A nanobody against a Bradyrhizobium GIY-YIG domain protein

The starting design is a 112-residue nanobody that sits over an extended loop of its target, a GIY-YIG domain-containing protein from Bradyrhizobium. All structures and outcomes here come from prediction, not measurement, and real binding may differ.

Target: MRGEPKAVKAKFGQLIRSPMVQFPNAGERLDVPRLQGVYIIYDPKGRVAHVGRTVRGKRGLHQRLSNHMQGKSSFVAKALDGKGSVLRGRYKYRFIEIKGNRLRAFLEAFAIGQLCPDHIGDGALLSE

Starting nanobody: EVQLVESGGGLVQAGGSLRLSCVASGIIIRLNLMAWYRQPPGNERDWVATIHRKQLTYADSVKGRFTVSRDNAKNTLYLQMNSLEPEDTATYYCWDNKNKIWGQGTLVTVSS

Structure prediction before any mutation:
């Protein structure tokens, strides 16, 4: 237990220094690992719009970010009026692969607190 | 062995241009998410530009002045830097996000 806060902080440092990637333009494919991880979505002005993690999808980060572009997420429903296509060519993201469920949850929570994204998960049963 | 080797750095006056190269060996970078970073003296490494397939993404501070490109036949990543400013002074690093590999860096010094 003593090592977990340090590990979370280290992974947060890695996440916020990871390469920034623009969402693909119309007709282009999303190319991210099909592994589990944590990600940050930035609006066109560079503000942090959303922080999320993968939970159970077999295609991990790829499935999660694809869902956003397809309008199949609470973030897009609330922040973009369901128009996931608005992400394409305009929004950007960062991501990091994290295998462990516990570390992903802690990292997501830590990143939300540090970055104060415009969209945060609500108390309802909706998930990202 | 897997390596990324940057070159093309040097001393240049403000307003000048340089082209940096990053030659990859032991891996093929054509499909990899590749990035340029820079580390100003006494500071942390900062992200500069990303190339991922046909998608190019730039930090606001370099947009319009820097261009990232890739020559797949030479397995080489480039950074064309135009209209250089003294704040562009840094050691520039190439990064392969798939393999988690840094290059050794190449120093760029921009004099006023």
């Amino acid at each position: 237990m003593r090592g977990e806060p340090k590990a979370v902080k280290a992974k947060f440092g890695q996440l916020i220094r990871s390469p920034m990637v623009q969402f693909p333009n119309a007709g282009e494919r999303l190319d991210v690992p099909r592994l589990q991880g944590v990600y940050i979505i930035y609006d066109p002005k560079g503000r942090v719009a959303h922080v999320g993690r993968t939970v159970r999808g077999k295609r991990g980060l790829h499935q999660r970010l694809s869902n956003h572009m397809q309008g199949k997420s609470s973030f897009v429903a609330k922040a973009l009026d369901g128009k996931g296509s608005v992400l394409r060519g305009r929004y950007k993201y960062r991501f990091i692969e994290i295998k462990g469920n516990r570390l992903r949850a802690f990292l997501e929570a830590f990143a939300i607190g540090q970055l104060c994204p415009d969209h945060i998960g609500d108390g309802a049963l909706l998930s990202e | 062995e897997v390596q990324l080797v940057e070159s093309g750095g040097g001393l240049v006056q403000a307003g000048g241009s340089l082209r940096l190269s990053c030659v990859a060996s032991g891996i093929i970078i054509r499909l990899n998410l590749m990035a340029w970073y820079r580390q100003p003296p006494g500071n942390e490494r900062d992200w500069v530009a990303t190339i991922h397939r046909k998608q190019l993404t730039y930090a606001d501070s370099v947009k319009g002045r820097f261009t990232v490109s890739r020559d797949n036949a030479k397995n080489t990543l480039y950074l064309q830097m135009n209209s250089l400013e003294p704040e562009d002074t840094a050691t520039y690093y190439c990064w392969d996000n798939k393999n988690k590999i840094w290059g050794q860096g190449t120093l760029v010094t921009v004099s006023s």

Numbering is sequential along each chain, with no antibody scheme. The target's Pro19 is ringed by the binder's Leu33 and Ala35 (CDR1), Tyr37 and Trp47 (framework), and Trp95 and Asn97 (CDR3). Binder Tyr37 and Thr50 hydrogen-bond to the target backbone at Arg17 and Met20, respectively. In CDR2, His52 and Arg53 engage the target's Asp31, while Thr57 rests against its Met20 and Lys92.

1. The model says A35F+N97Y greatly weakens the interface. Binder Ala35 and Asn97 both lie against the target's Pro19, and with aromatic rings in their places no reliable pose emerges. Crowding around the proline is plausible, though either swap could be responsible.

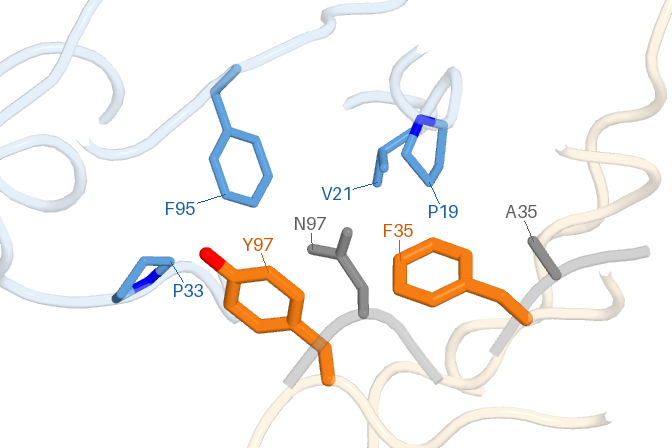
A35F+N97Y near target Pro19, Val21 and Phe95, with old side chains gray, new ones orange and target residues blue. Here and below, any dashes link polar atoms that lie close in one sampled model; the text follows the consensus of the predictions, so the two can differ.

2. For the binder carrying L33Y+T50I, predicted association is strongly disfavored relative to the parent sequence, the best design so far. Leu33 touches the target's Pro19 and Val21, and isoleucine lacks the hydroxyl that Thr50 offers the Met20 backbone. The variant has no convincing placement, and this round cannot separate added bulk from lost hydrogen bonding.

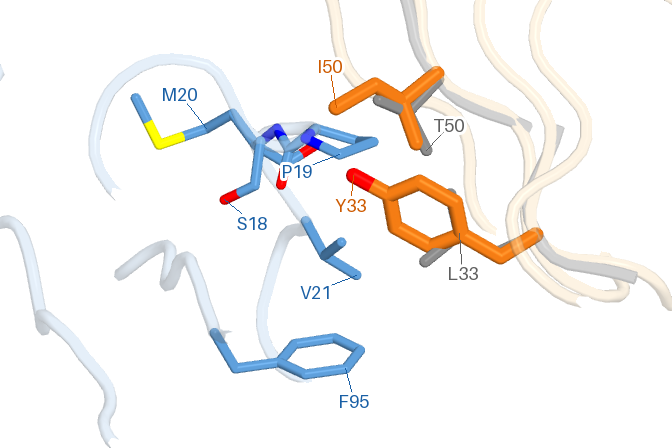
L33Y+T50I laid onto the parent's pose, beside target Pro19, Met20 and Val21.

3. Carrying L31Y+T57Y, the binder is predicted to bind far worse than the parent sequence. Leu31 in CDR1 only grazes the target's Asp31, whereas Thr57 lies against its Met20 and Lys92. The model cannot place the variant reliably; perhaps a ring is too large at 57, but neither swap is isolated.

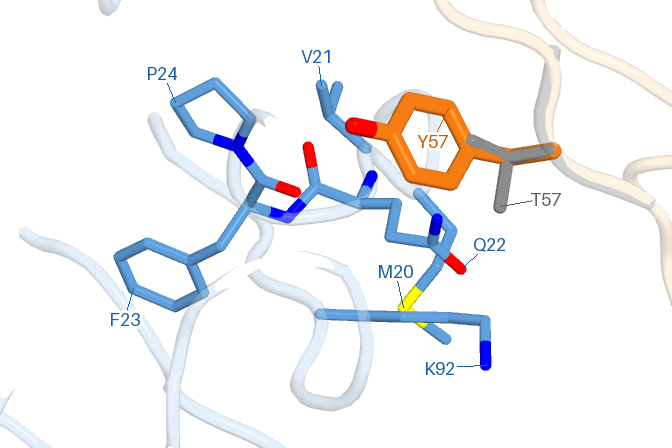
T57Y laid onto the parent's pose, near target Met20, Gln22 and Lys92.

4. Consider L33Y alone. Predicted affinity falls far below that of the parent sequence. Leucine's contacts with the target's Pro19 and Val21 give way to an uncertain pose, suggesting that tyrosine fits this hydrophobic spot poorly. This swap alone could account for round 2.

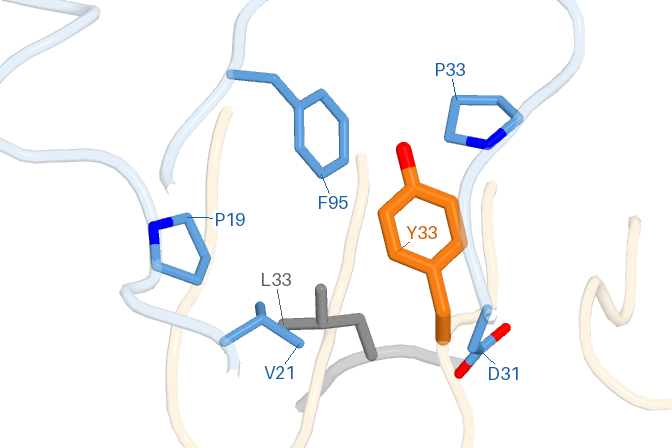
L33Y beside target Pro19, Val21 and Phe95.

5. The model says R53H+Q55F weakens the interface. Histidine gives up Arg53's salt bridge to the target's Asp31. Phenylalanine replaces Gln55, which brushes the target's Gln22 to Asn25 and Glu28, a largely polar patch that may not suit it. No dependable pose remains to tell these effects apart.

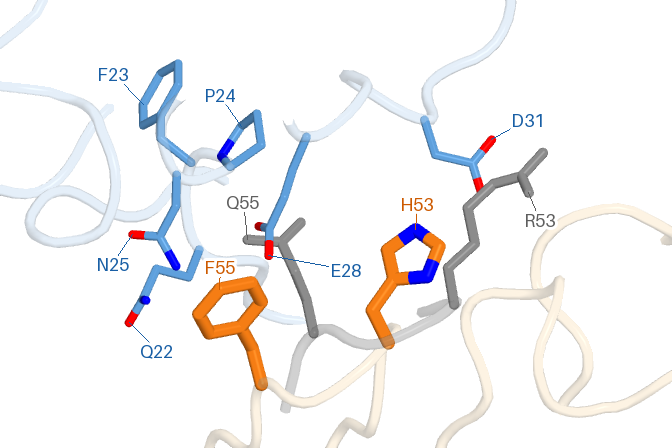
R53H+Q55F near target Gln22, Asn25, Glu28 and Asp31.

6. With L33I+N97Q, predicted association is strongly favored over the parent sequence. Both positions keep their contacts and now also reach the target's Phe95, plausibly through isoleucine's different branching and glutamine's extra methylene. Elsewhere, binder Gln55 settles against target Gln22, and Thr57 hydrogen-bonds to the Met20 backbone. Both swaps carry forward.

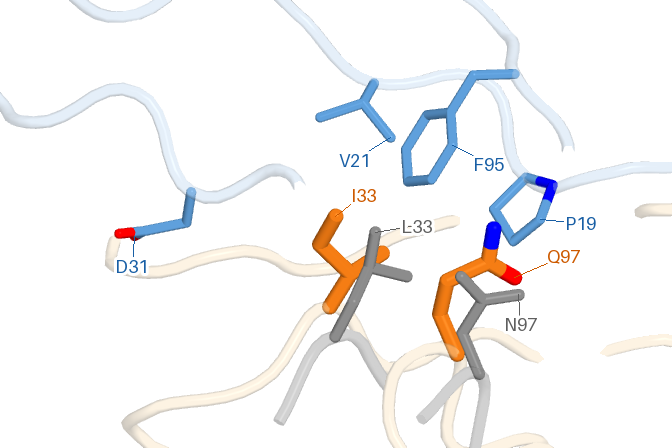
L33I+N97Q beside target Pro19, Val21 and Phe95.

7. Carrying R53Y+Q55M, the binder is expected to bind far worse than its new parent, and its placement is uncertain. The swaps remove Arg53's salt bridge to the target's Asp31 and the amide of Gln55, which by now hydrogen-bonds to the target's Phe23 backbone. Again, greasier side chains may be a poor match for this polar edge.

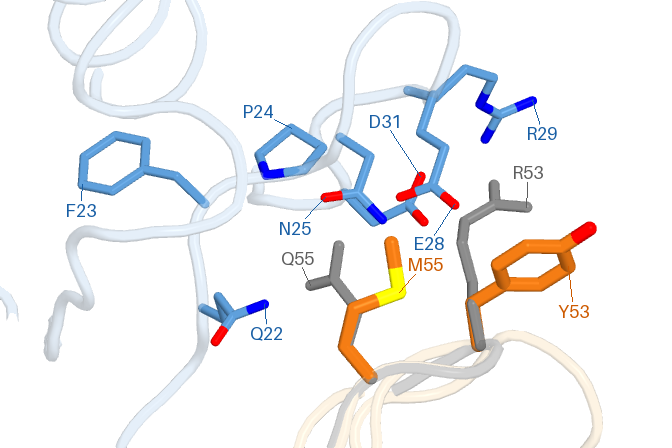
R53Y+Q55M laid onto the parent's pose, near target Gln22, Phe23 and Asp31.

8. Consider T50E. Modelled affinity drops sharply relative to the parent sequence, with no trustworthy pose. Thr50 both nestles against the target's Met20 and hydrogen-bonds to its backbone. A longer, charged side chain is probably hard to bury there.

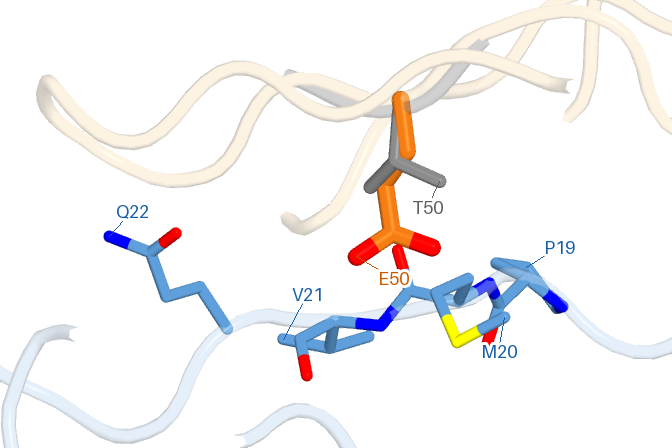
T50E laid onto the parent's pose, beside target Pro19, Met20 and Val21.

9. The model says R53N strengthens the interface. The salt bridge to the target's Asp31 goes, but Asn53 lies against its Glu28 and hydrogen-bonds to its Arg29 backbone, while binder Thr57 gains contact with Gln22. A short amide seems to serve better than a long, flexible cation, so losing the salt bridge is unlikely by itself to explain rounds 5 and 7. R53N is kept.

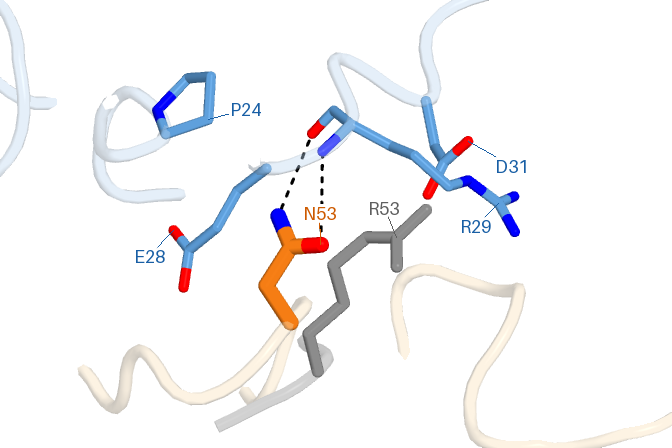
R53N near target Glu28, Arg29 and Asp31.

10. For the binder carrying R30S, predicted association is on par with the parent sequence. Arg30 in CDR1 has no consistent target contact. Ser30 hydrogen-bonds to the target's Arg29, but through its own backbone, so the side chain appears to matter little. The swap is not kept.

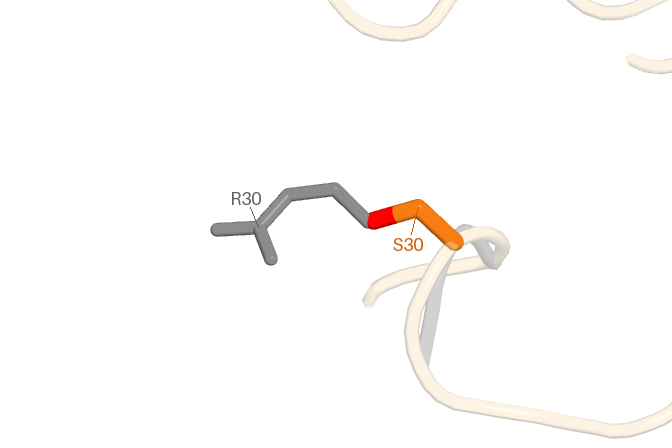
R30S, with no target residue near enough to be drawn.

11. Carrying Q55N+T57V, the binder is predicted to bind better than the parent sequence. Asn55 retains glutamine's hydrogen bonds to the target's Gln22 and Glu28 and adds one to Asn25. Val57 gives up threonine's bond to the Met20 backbone but packs against target Met20 and Val21 as well as Gln22 and Lys92. Either change could supply the gain, and both carry forward.

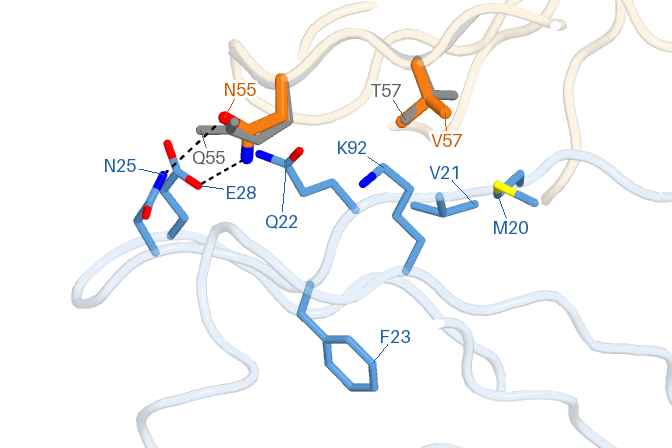
Q55N+T57V among target Met20, Val21, Gln22, Asn25, Glu28 and Lys92.

12. Consider T50A+N53I. Predicted affinity is much lower than for the parent sequence. Ala50 only skims the target's Pro19 and Met20, and Ile53 keeps contact with Glu28, but neither retains its hydrogen bond to the target backbone. Binder His52 also loses its bond to target Asp31. Ile33 picks up Pro19 and a main-chain bond to Asp31, apparently too little compensation.

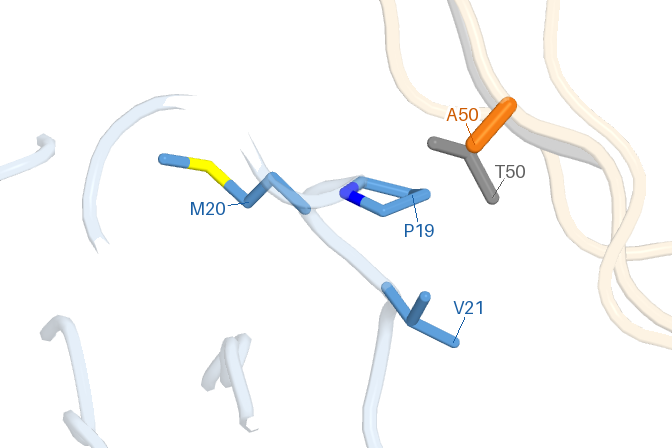
T50A beside target Pro19, Met20 and Val21.

13. The model says T50N+Q97L greatly weakens the interface. Asn50 still hydrogen-bonds to the target's Met20 backbone, but trades packing on Met20 and Val21 for Pro19, and binder Val57 loses Val21 and Gln22. Leu97 touches target Pro19 and Phe95 just as glutamine does. The lost packing hints that threonine's shape matters, though Q97L may contribute.

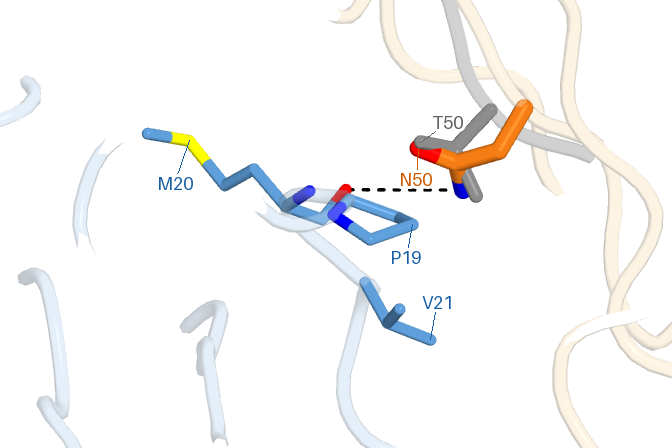
T50N beside target Pro19, Met20 and Val21.

14. For the binder carrying I33K+W95I, predicted association is heavily disfavored relative to the parent sequence. Lysine brings a charge to where Ile33 meets the target's Val21, and isoleucine removes Trp95's broad ring from against its Pro19. Either could explain why no clear pose is found.

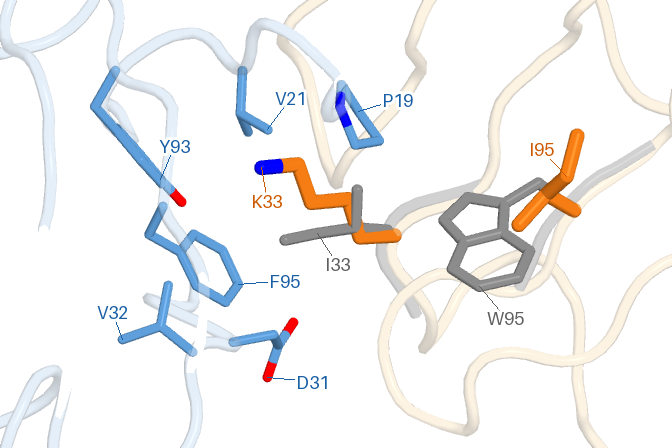
I33K+W95I laid onto the parent's pose, near target Pro19, Val21 and Phe95.

15. Carrying N55L+V57G, the binder is expected to bind far worse than the parent sequence. Leucine cannot make Asn55's hydrogen bonds to the target's Gln22, Asn25 and Glu28, and glycine has no side chain to replace Val57's packing. With both sets of interactions likely gone, the pose becomes unreliable.

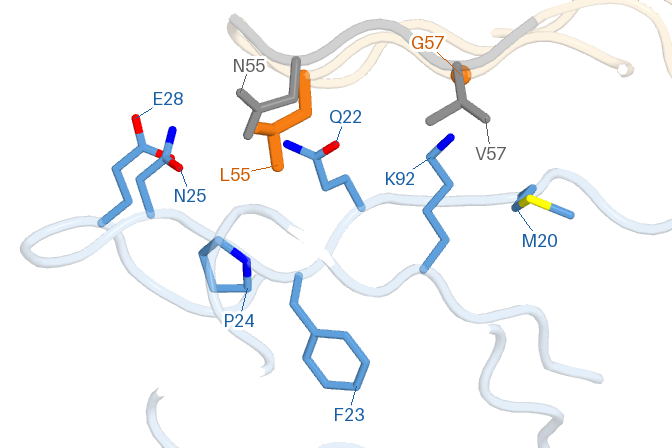
N55L+V57G near target Met20, Gln22, Asn25, Glu28 and Lys92.

16. Consider I33Q+N53F. Modelled affinity is greatly reduced from that of the parent sequence, without a dependable pose. A polar amide replaces the isoleucine on the target's Val21, and a ring replaces the amide bonded to its Arg29 backbone. Both look mismatched, but their shares are unknown.

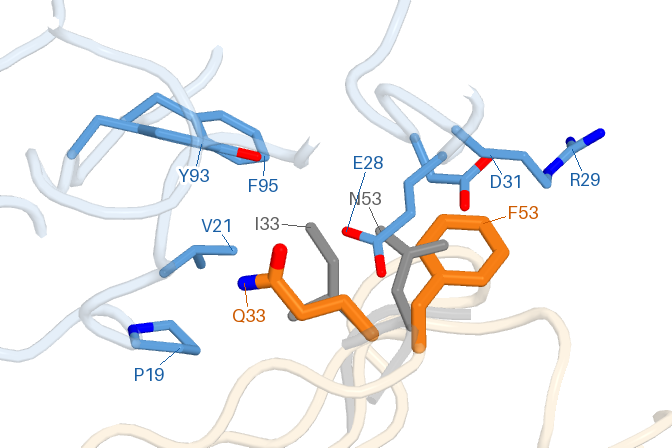
I33Q+N53F laid onto the parent's pose, near target Val21, Glu28 and Arg29.

17. The model says H52E severely weakens the interface and leaves the pose uncertain. His52 lies against the target's Val21 and Asp31 and hydrogen-bonds to the latter. Glutamate loses the ring and probably sets one negative charge against another.

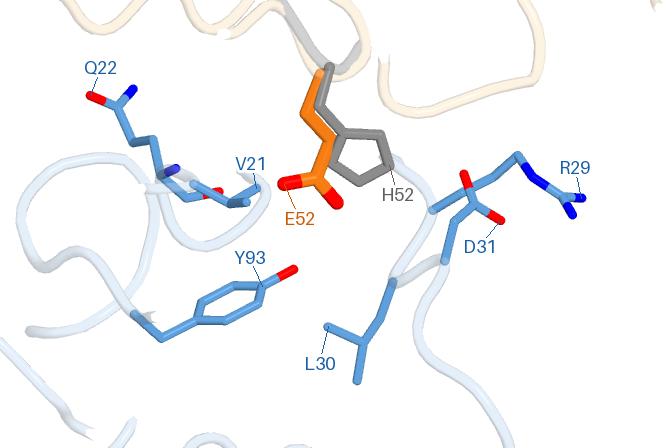
H52E laid onto the parent's pose, beside target Val21 and Asp31.

18. With I33L, which restores the starting residue, predicted association is disfavored relative to the parent sequence. Leu33 adds the target's Pro19 to its Val21 contact, and binder Glu44 packs against target Arg17. However, binder Thr50 loses its packing on Met20 and Val21, and His52 loses Val21. Isoleucine thus helps in its own right, seemingly by letting CDR2 seat closely.

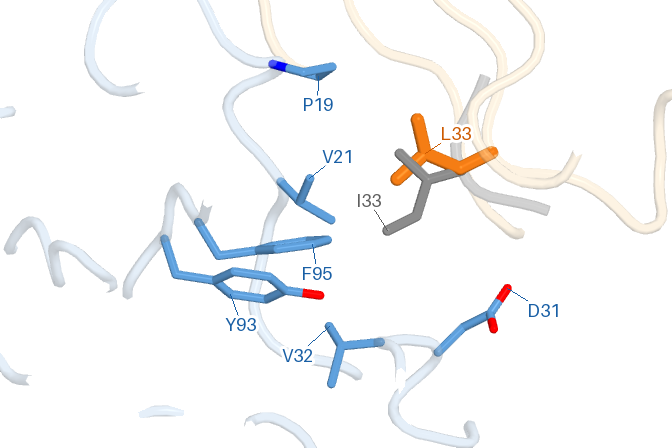
I33L beside target Pro19, Val21 and Phe95.

19. Carrying I33Y, the binder is predicted to bind far worse than the parent sequence. Tyr33 keeps the target's Val21, reaches its Asp31 and hydrogen-bonds to its Tyr93, yet binder Thr50 and His52 lose the same packing as with leucine. The ring may prop CDR2 away from the target, although the contacts do not fully explain the larger penalty.

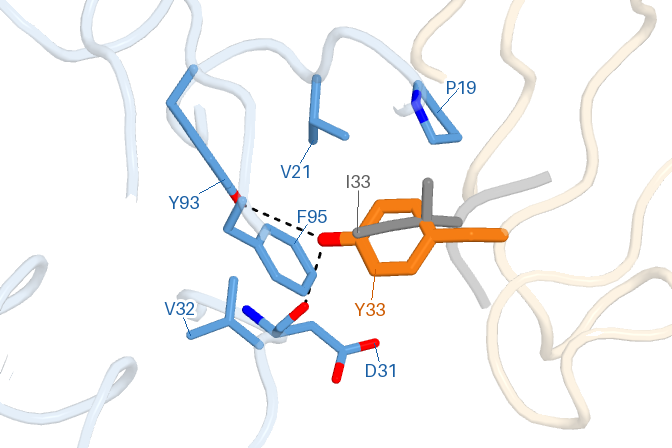
I33Y beside target Val21, Asp31 and Tyr93.

The best design overall is that of round 11, carrying L33I+R53N+Q55N+T57V+N97Q. It is predicted to bind far better than the start, with a confidently modelled interface.

Final nanobody: EVQLVESGGGLVQAGGSLRLSCVASGIIIRLNIMAWYRQPPGNERDWVATIHNKNLVYADSVKGRFTVSRDNAKNTLYLQMNSLEPEDTATYYCWDQKNKIWGQGTLVTVSS

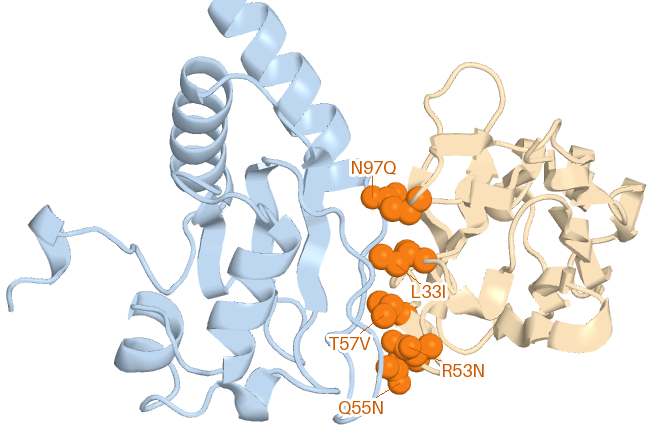
The final complex, with the target pale blue, the binder pale orange and the changed side chains as orange spheres.

The predictions favor a close, mostly hydrophobic fit over the target's Pro19, Met20 and Val21. Binder Ala35, Tyr37, Trp47, Trp95 and Gln97 surround the proline, with Gln97 also reaching target Phe95. Compact, beta-branched side chains suit the center: isoleucine at 33, threonine at 50 for both packing and a backbone hydrogen bond, and valine at 57.

Along the polar edge, the model prefers His52 against the target's Asp31, Asn53 against its Arg29 backbone, and Asn55 among its Gln22, Asn25 and Glu28. Binder Glu44 and Lys100 form salt bridges to target Arg17 and Glu97, though their value is untested.

The clearest things to avoid in the binder are tyrosine at 33 and glutamate at 50 or 52. Paired swaps also argue, less directly, against aromatics at 35, 57 and 97, hydrophobic residues at 53 and 55, and smaller side chains at 50, 57 and 95. A new contact tends not to pay when it costs CDR2 its packing on the target's Met20 and Val21.